Biochemist: The target is the transcriptional regulator NrdR from an unclassified Methanomassiliicoccales, possibly just one domain of it, and the binder is a 63-residue minibinder.

Target sequence: MAYNKKFQSRSDKYKPTSNDTTRVPMLNLRRINEFKYDIREALDSKQMDPAVKQTLIASVIAKASRQSIVEAKQYVRESQANGMVTKEVSDSICYLLDRYTKFQSQMV

Starting binder: SRKEFISLLKMLLESDDIDEQMIYVNKLKTMLKNNPKEVAPPKYIQFTADFLDFMSEYLEANQ

This is the structural model for those sequences.
Amino acid sequence: MAYNKKFQSRSDKYKPTSNDTTRVPMLNLRRINEFKYDIREALDSKQMDPAVKQTLIASVIAKASRQSIVEAKQYVRESQANGMVTKEVSDSICYLLDRYTKFQSQMV
Amino acid sequence: SRKEFISLLKMLLESDDIDEQMIYVNKLKTMLKNNPKEVAPPKYIQFTADFLDFMSEYLEANQ
């Protein structure tokens, strides 16, 4: 039995992306204030619990900034499927994520 | 209180001033550390903590 079985569970942590040309779609942090404004405006006209609204926005920013736009969109679509947001809200957030995407080399 | 926490989170999300945002982040992190279930809906506590850690790192890097 090879000890390498543990290696697969740890590969993301210490075997970084081996190709510097790998581009990951990330939130364009130079435009983060514009994104904050636009996503807040998209949700202000909706009937949402204020706590849900603010924490949703925070979660989307965190995922788009620390993981990727792909992960942020996935979270939004999962939130839609769970009934947390409507299709309209989900579509609006995903549109804004695309609008504020910047492709970056993966640093981790 | 939850109302205060959400209000500060709203102010942080609305602010574009680095010094203001740092003040709000520090207050929010302290409130979440002291009374996590009281200040945030349980299903959002982890996401809110991740966001505050990100904002702290981002603001420190942009000072």

What is the site like?

Structural biologist: It is mostly helical. The target offers a nonpolar patch of Leu29, Ile32, Ile57, Ala58 and Ile61, polar Gln54, Thr55 and Ser59, and basic Lys36, Arg40 and Arg66. The binder meets it mainly with its first and third helices. Every structure and effect here is computed, and none is measured.

Biochemist: Do D50Y and F51Y damage the interface?

Structural biologist: Yes, binding likely suffers. In helix 3, Asp50 loses its backbone hydrogen bond to the target's Arg66, which Tyr50 only grazes. Tyr51 keeps the phenylalanine's contacts with target Ala58 and Ile61 and adds Ala62, but its hydroxyl may suit that nonpolar surface poorly.

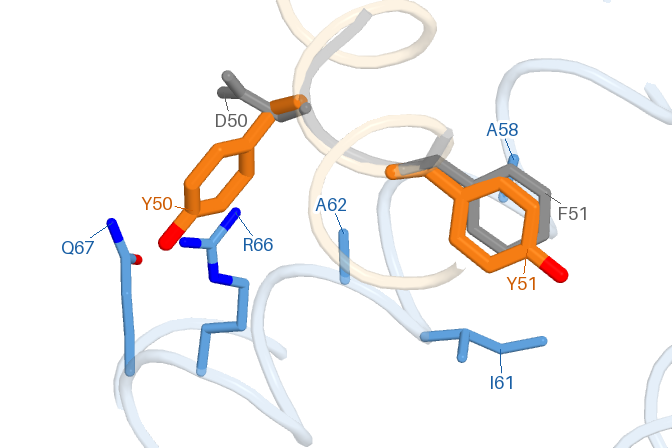
D50Y and F51Y near target Ala58, Ile61 and Arg66, with old side chains gray, new ones orange and target residues blue. The close-ups each come from a single predicted structure, whose polar contacts are dashed; a bond that most other predictions lack is treated as absent in the text.

Biochemist: If the binder carries K10H and E57W, does binding get stronger?

Structural biologist: No, it is predicted to weaken. His10, in helix 1, rests against the target's Gln54 as lysine does. Trp57 gives up the glutamate's salt bridge to target Arg66 and finds no lasting partner, a plausible cause.

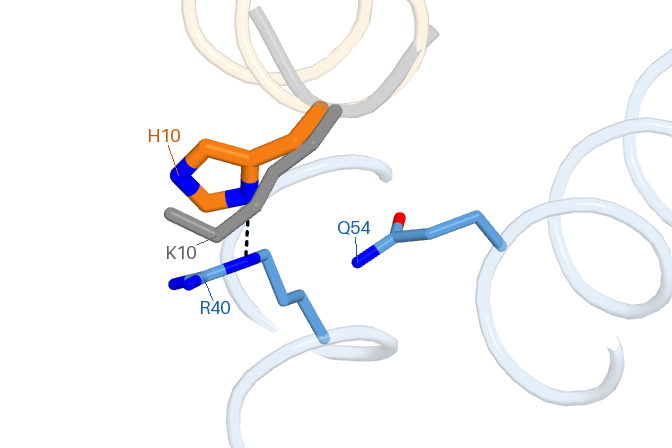
K10H with target Arg40 and Gln54.

Biochemist: Does the mutant with L12V and L13F bind less well than the starting design?

Structural biologist: Yes, less well by prediction, and it has no reliable placement. Originally, Leu12 makes a backbone hydrogen bond to the target's Lys36, and Leu13 nestles against target Gln54 and Ile57. Phenylalanine may be too bulky there, and valine favors helices less than leucine.

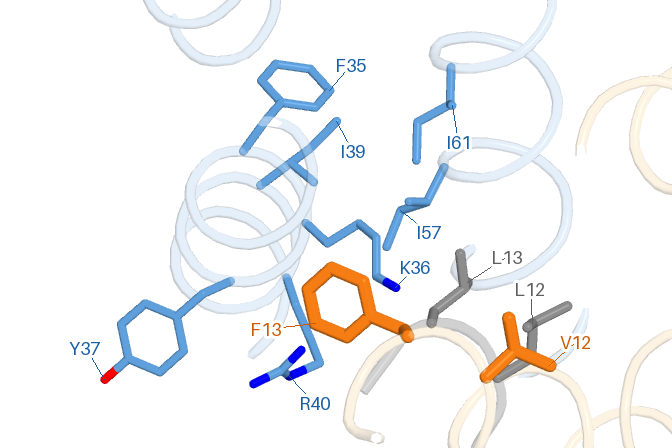
L12V and L13F, overlaid on the starting pose, near target Lys36 and Ile57.

Biochemist: Hypothetically, do I6W and L9K make binding worse or better?

Structural biologist: Far worse, as modelled, with no trustworthy arrangement of the complex. Ile6 normally lies against the target's Pro50, Ala51 and Gln54, and Leu9 against its Gln54 and Thr55. A large ring and a new charge could each disrupt that fit.

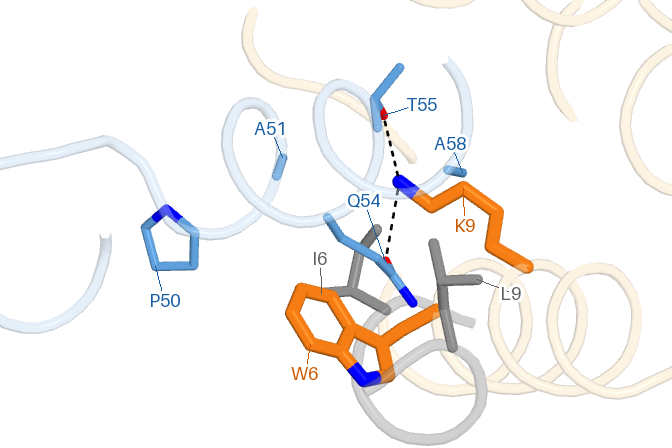
I6W and L9K near target Ala51, Gln54 and Thr55.

Biochemist: Do E14L and P41E harm the interface?

Structural biologist: Yes, binding likely suffers. Leu14 still touches the target's Arg40, but lacks glutamate's complementary charge. In the binder's loop, Glu41 loses proline's faint contact with target Ala51. The binder's Asp50 also loses its hydrogen bond to target Arg66.

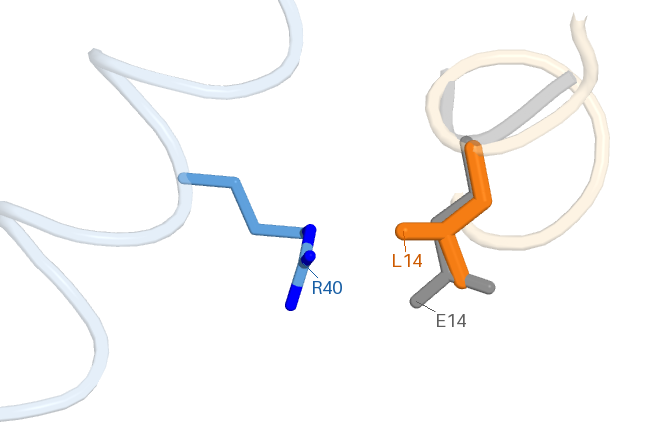
E14L beside target Arg40.

Biochemist: With F47P and S56E, does binding strengthen?

Structural biologist: Yes, it is predicted to get much stronger, so this becomes the current lead. Phe47 touches the target's Ser59 and Tyr75, whereas Pro47 touches only Ser59, and position 56 has no persistent contact either way. The contacts don't explain the gain. Proline might reshape the early part of helix 3 favorably.

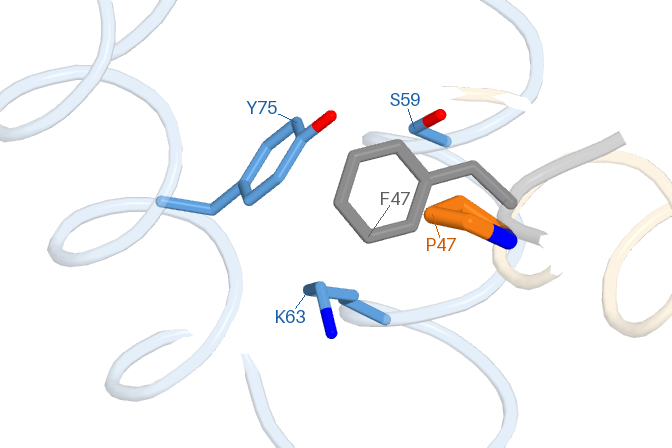
F47P near target Ser59, Lys63 and Tyr75.

Biochemist: Does the mutant with Y44R and F51L bind less well than the current lead?

Structural biologist: Yes, far less well by prediction, and its position is uncertain. In the lead, Tyr44 covers the target's Val52, Thr55 and Met84, and Phe51 its Ala58 and Ile61. Leucine may underfill the ring's space, while arginine adds positive charge against an already basic target.

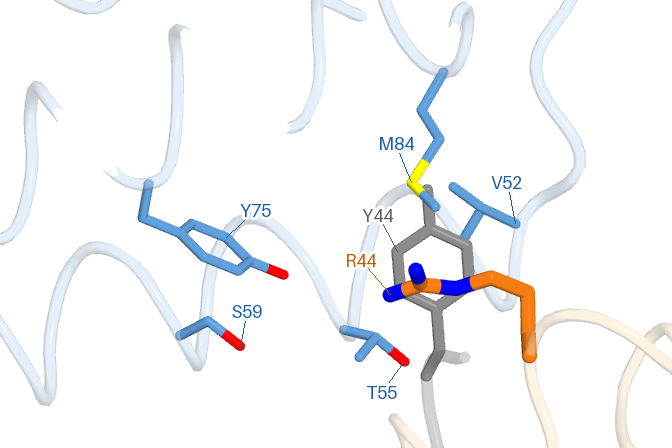
Y44R near target Val52, Thr55 and Met84.

Biochemist: Would L13Q and Y44P make it worse or better?

Structural biologist: Far worse in the prediction, with no dependable docking. Glutamine puts a polar amide where Leu13 meets the target's Ile57. Proline removes the ring lying over target Val52, Thr55 and Met84, and may distort helix 3.

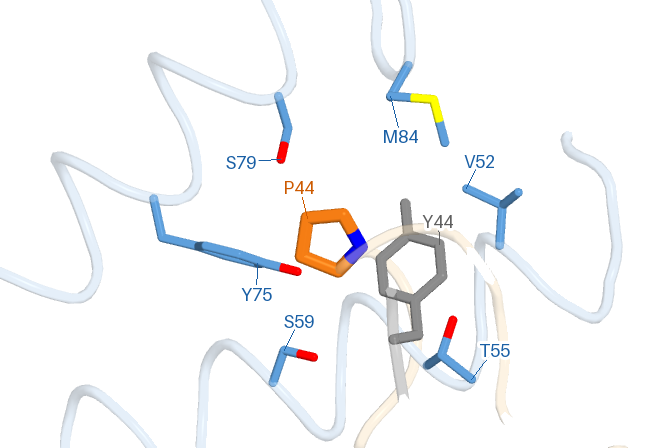
Y44P, overlaid on the lead's pose, near target Val52, Thr55 and Met84.

Biochemist: Do Q21E and P41E damage the interface?

Structural biologist: No, they likely benefit binding, and both carry forward. In helix 2, Gln21's hydrogen bond to the target's Lys36 becomes a salt bridge from Glu21. Glu41 gives up proline's contact with target Ala51. The charge pair is the likelier explanation, though neither substitution appears alone.

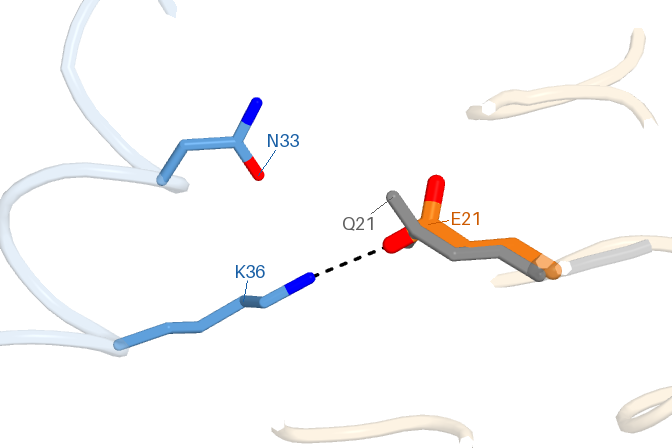
Q21E with target Asn33 and Lys36.

Biochemist: If it carries L13M, K43F and F51Y, does binding get stronger?

Structural biologist: No, predicted binding weakens sharply. Met13 keeps leucine's contacts and adds the target's Ala58, Phe43 newly engages target Tyr75, Glu78, Ser79 and Met84, and Tyr51 stays on target Ala58 and Ile61. The binder's Ser15 loses its backbone hydrogen bond to target Lys36. The added contacts don't account for the drop, though the Tyr51 hydroxyl is again a suspect.

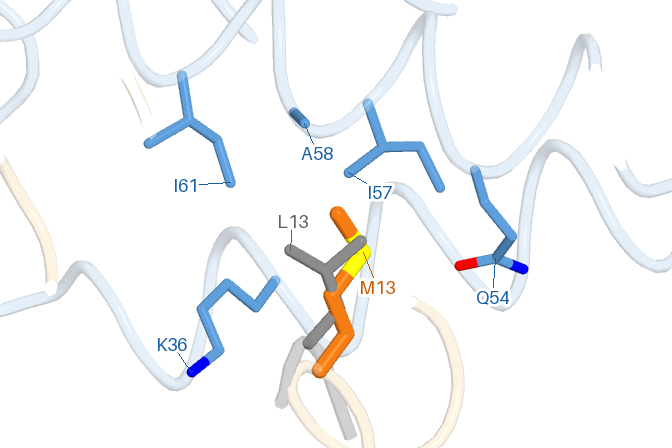
L13M near target Gln54, Ile57 and Ala58.

Biochemist: Does the mutant with N35S, Y44E and T48I bind less well than the current lead?

Structural biologist: No, it is expected to bind better, and it takes over as lead. Ile48 sits against the target's Thr55, which threonine only brushes, plausibly improving nonpolar packing. Glu44 keeps tyrosine's contact with that residue but leaves target Met84. Loop position 35 has no stable contact before or after.

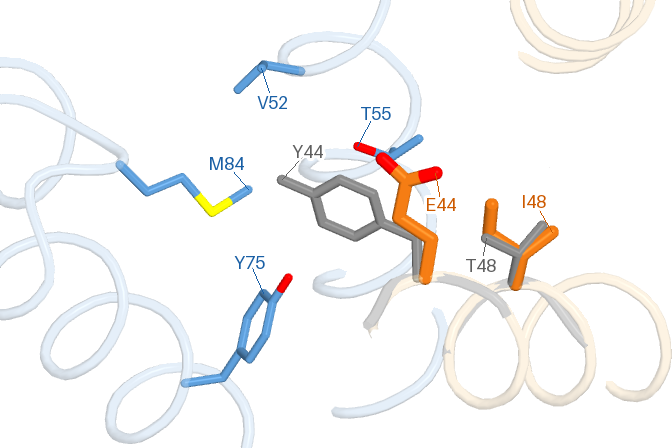
Y44E and T48I near target Thr55 and Met84.

Biochemist: Hypothetically, are L9T and L13A worse for binding or better?

Structural biologist: Far worse, as computed, and the binder docks differently. Thr9 trades the target's Ala58 for Ala51, while Ala13 keeps target Gln54 and Ile57 and adds Ala58. The smaller side chains probably cannot fill the space that holds helix 1 in place.

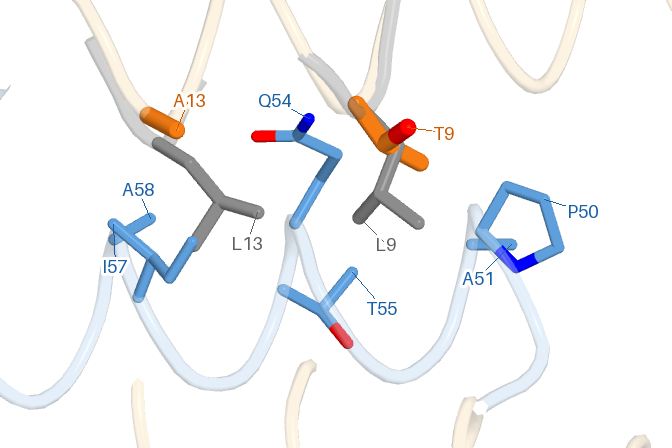
L9T and L13A near target Gln54, Ile57 and Ala58, with the lead superimposed on the mutant's pose.

Biochemist: Do I6L and K10R hurt the interface?

Structural biologist: No, binding likely holds, and the lead stays unchanged. Leu6 remains against the target's Ala51 and makes a backbone hydrogen bond to its Gln54, which Arg10 only skims. The binder's Leu9 and Ile48 lose some packing, while Leu12 regains its hydrogen bond to target Lys36. These conservative changes may roughly cancel.

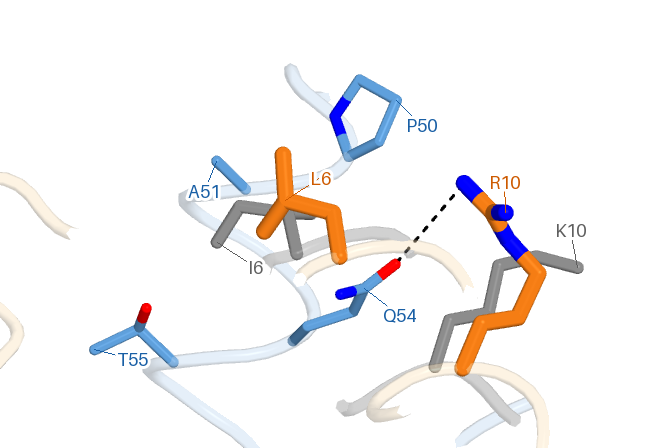
I6L and K10R near target Ala51 and Gln54.

Biochemist: With L12F and L13H, does binding get stronger?

Structural biologist: No, it is predicted to weaken greatly. Phe12, like leucine, hardly reaches the target's Lys36. His13 adds hydrogen bonds to target Arg40 and Gln54, but the binder's Phe54 loses target Ile61. A polar ring may fit badly beside target Ile57, despite those bonds.

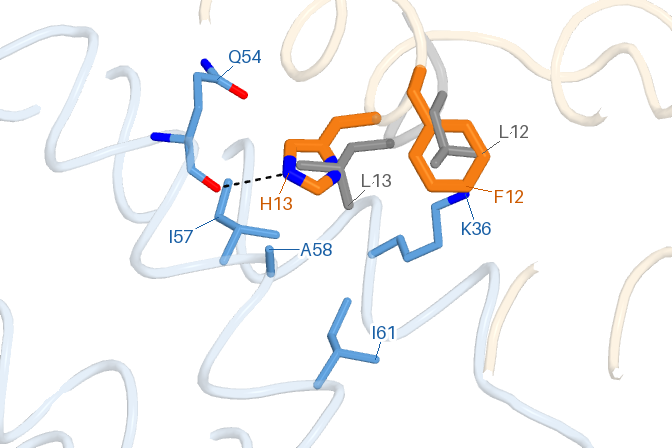
L12F and L13H near target Lys36, Gln54 and Ile57.

Biochemist: Does the mutant with E44H and I48T bind less well than the current lead?

Structural biologist: Yes, less well by prediction. His44 still touches the target's Thr55, but the restored Thr48 only brushes it, and the binder's Leu9 loses target Ala58. That fits a useful role for Ile48, although removing the charge at 44 could also matter.

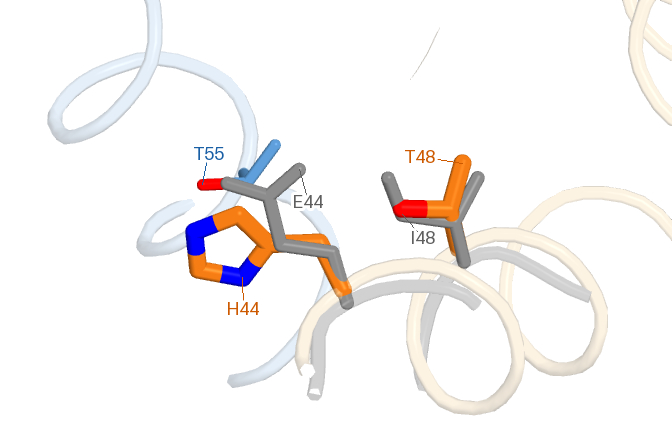
E44H and I48T beside target Thr55.

Biochemist: Would L9V and L12D leave binding worse or better?

Structural biologist: Far worse, as modelled. Leu9 spans the target's Gln54, Thr55 and Ala58, while the shorter valine reaches only Gln54. Asp12 gains a backbone hydrogen bond to target Lys36, but aspartate favors helices poorly and may unsettle helix 1.

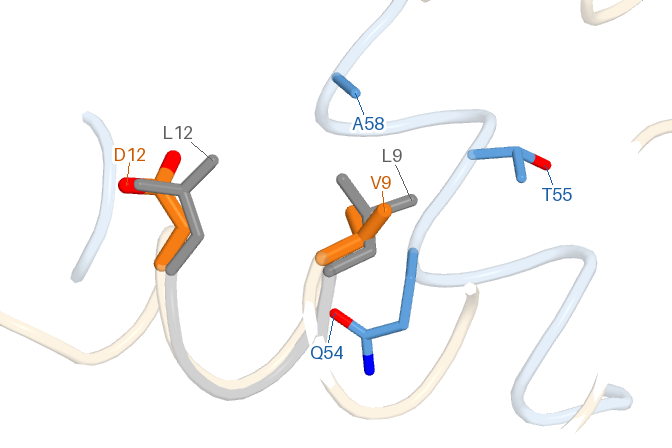
L9V and L12D with target Gln54, Thr55 and Ala58.

Biochemist: Do K10Y, S15Q and D50Y damage the interface?

Structural biologist: Yes, binding likely suffers. Tyr10 keeps contact with the target's Gln54, and Gln15 the backbone hydrogen bond to its Lys36. Tyr50 spreads over target Ala62, Lys63, Arg66 and Gln67, hydrogen bonding to the last, but forfeits aspartate's bond to Arg66. Losing an acid beside that arginine may outweigh the added surface.

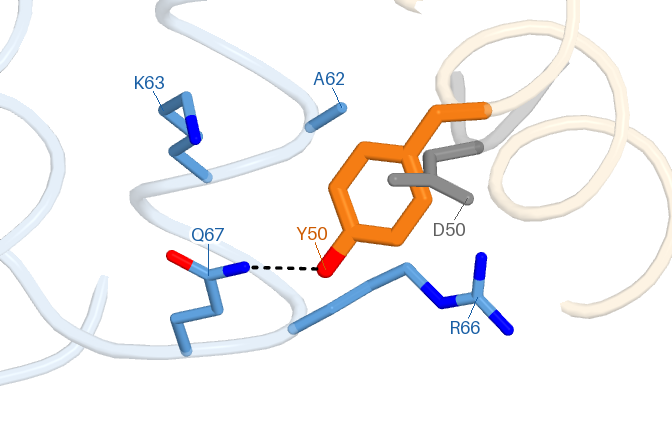
D50Y near target Ala62, Lys63, Arg66 and Gln67.

Biochemist: Which design comes out best?

Structural biologist: The one carrying Q21E, N35S, P41E, Y44E, F47P, T48I and S56E. Its interface is confidently modelled, and its predicted binding is far better than at the start.

Final binder: SRKEFISLLKMLLESDDIDEEMIYVNKLKTMLKNSPKEVAEPKEIQPIADFLDFMEEYLEANQ

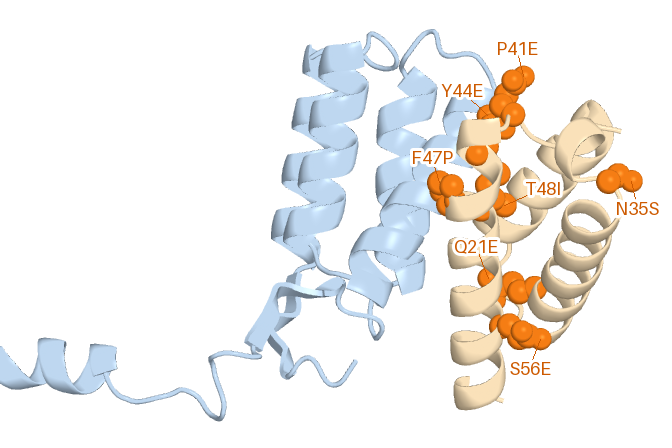
The final complex, with the target pale blue, the binder pale orange and side chains that differ from the start as orange spheres.

Biochemist: So what does this target want from a binder?

Structural biologist: The predictions favor a nonpolar center with acids around it, though substitutions always come in groups, so individual roles are inferred. In the binder, Leu9 and Leu13 cover the target's Gln54, Thr55, Ile57 and Ala58, and every mutant replacing either fares worse. The same holds for Phe51, over target Ala58 and Ile61. The binder's Phe54 and Tyr58 cover target Leu29 and Ile32, but are never varied. Compact Pro47 against target Ser59 accompanies the largest gain, and nonpolar Ile48 appears to suit target Thr55.

Around the edge, the predictions favor binder Glu21 at target Lys36, Glu14 at Arg40, and Asp50 and Glu57 at Arg66. Binder positions 6 and 10 tolerate conservative changes, and 44 need not be aromatic. What they disfavor is resizing the central leucines or making them polar, adding a hydroxyl at 51, and trading those acids for bulky uncharged side chains, even when that adds contacts.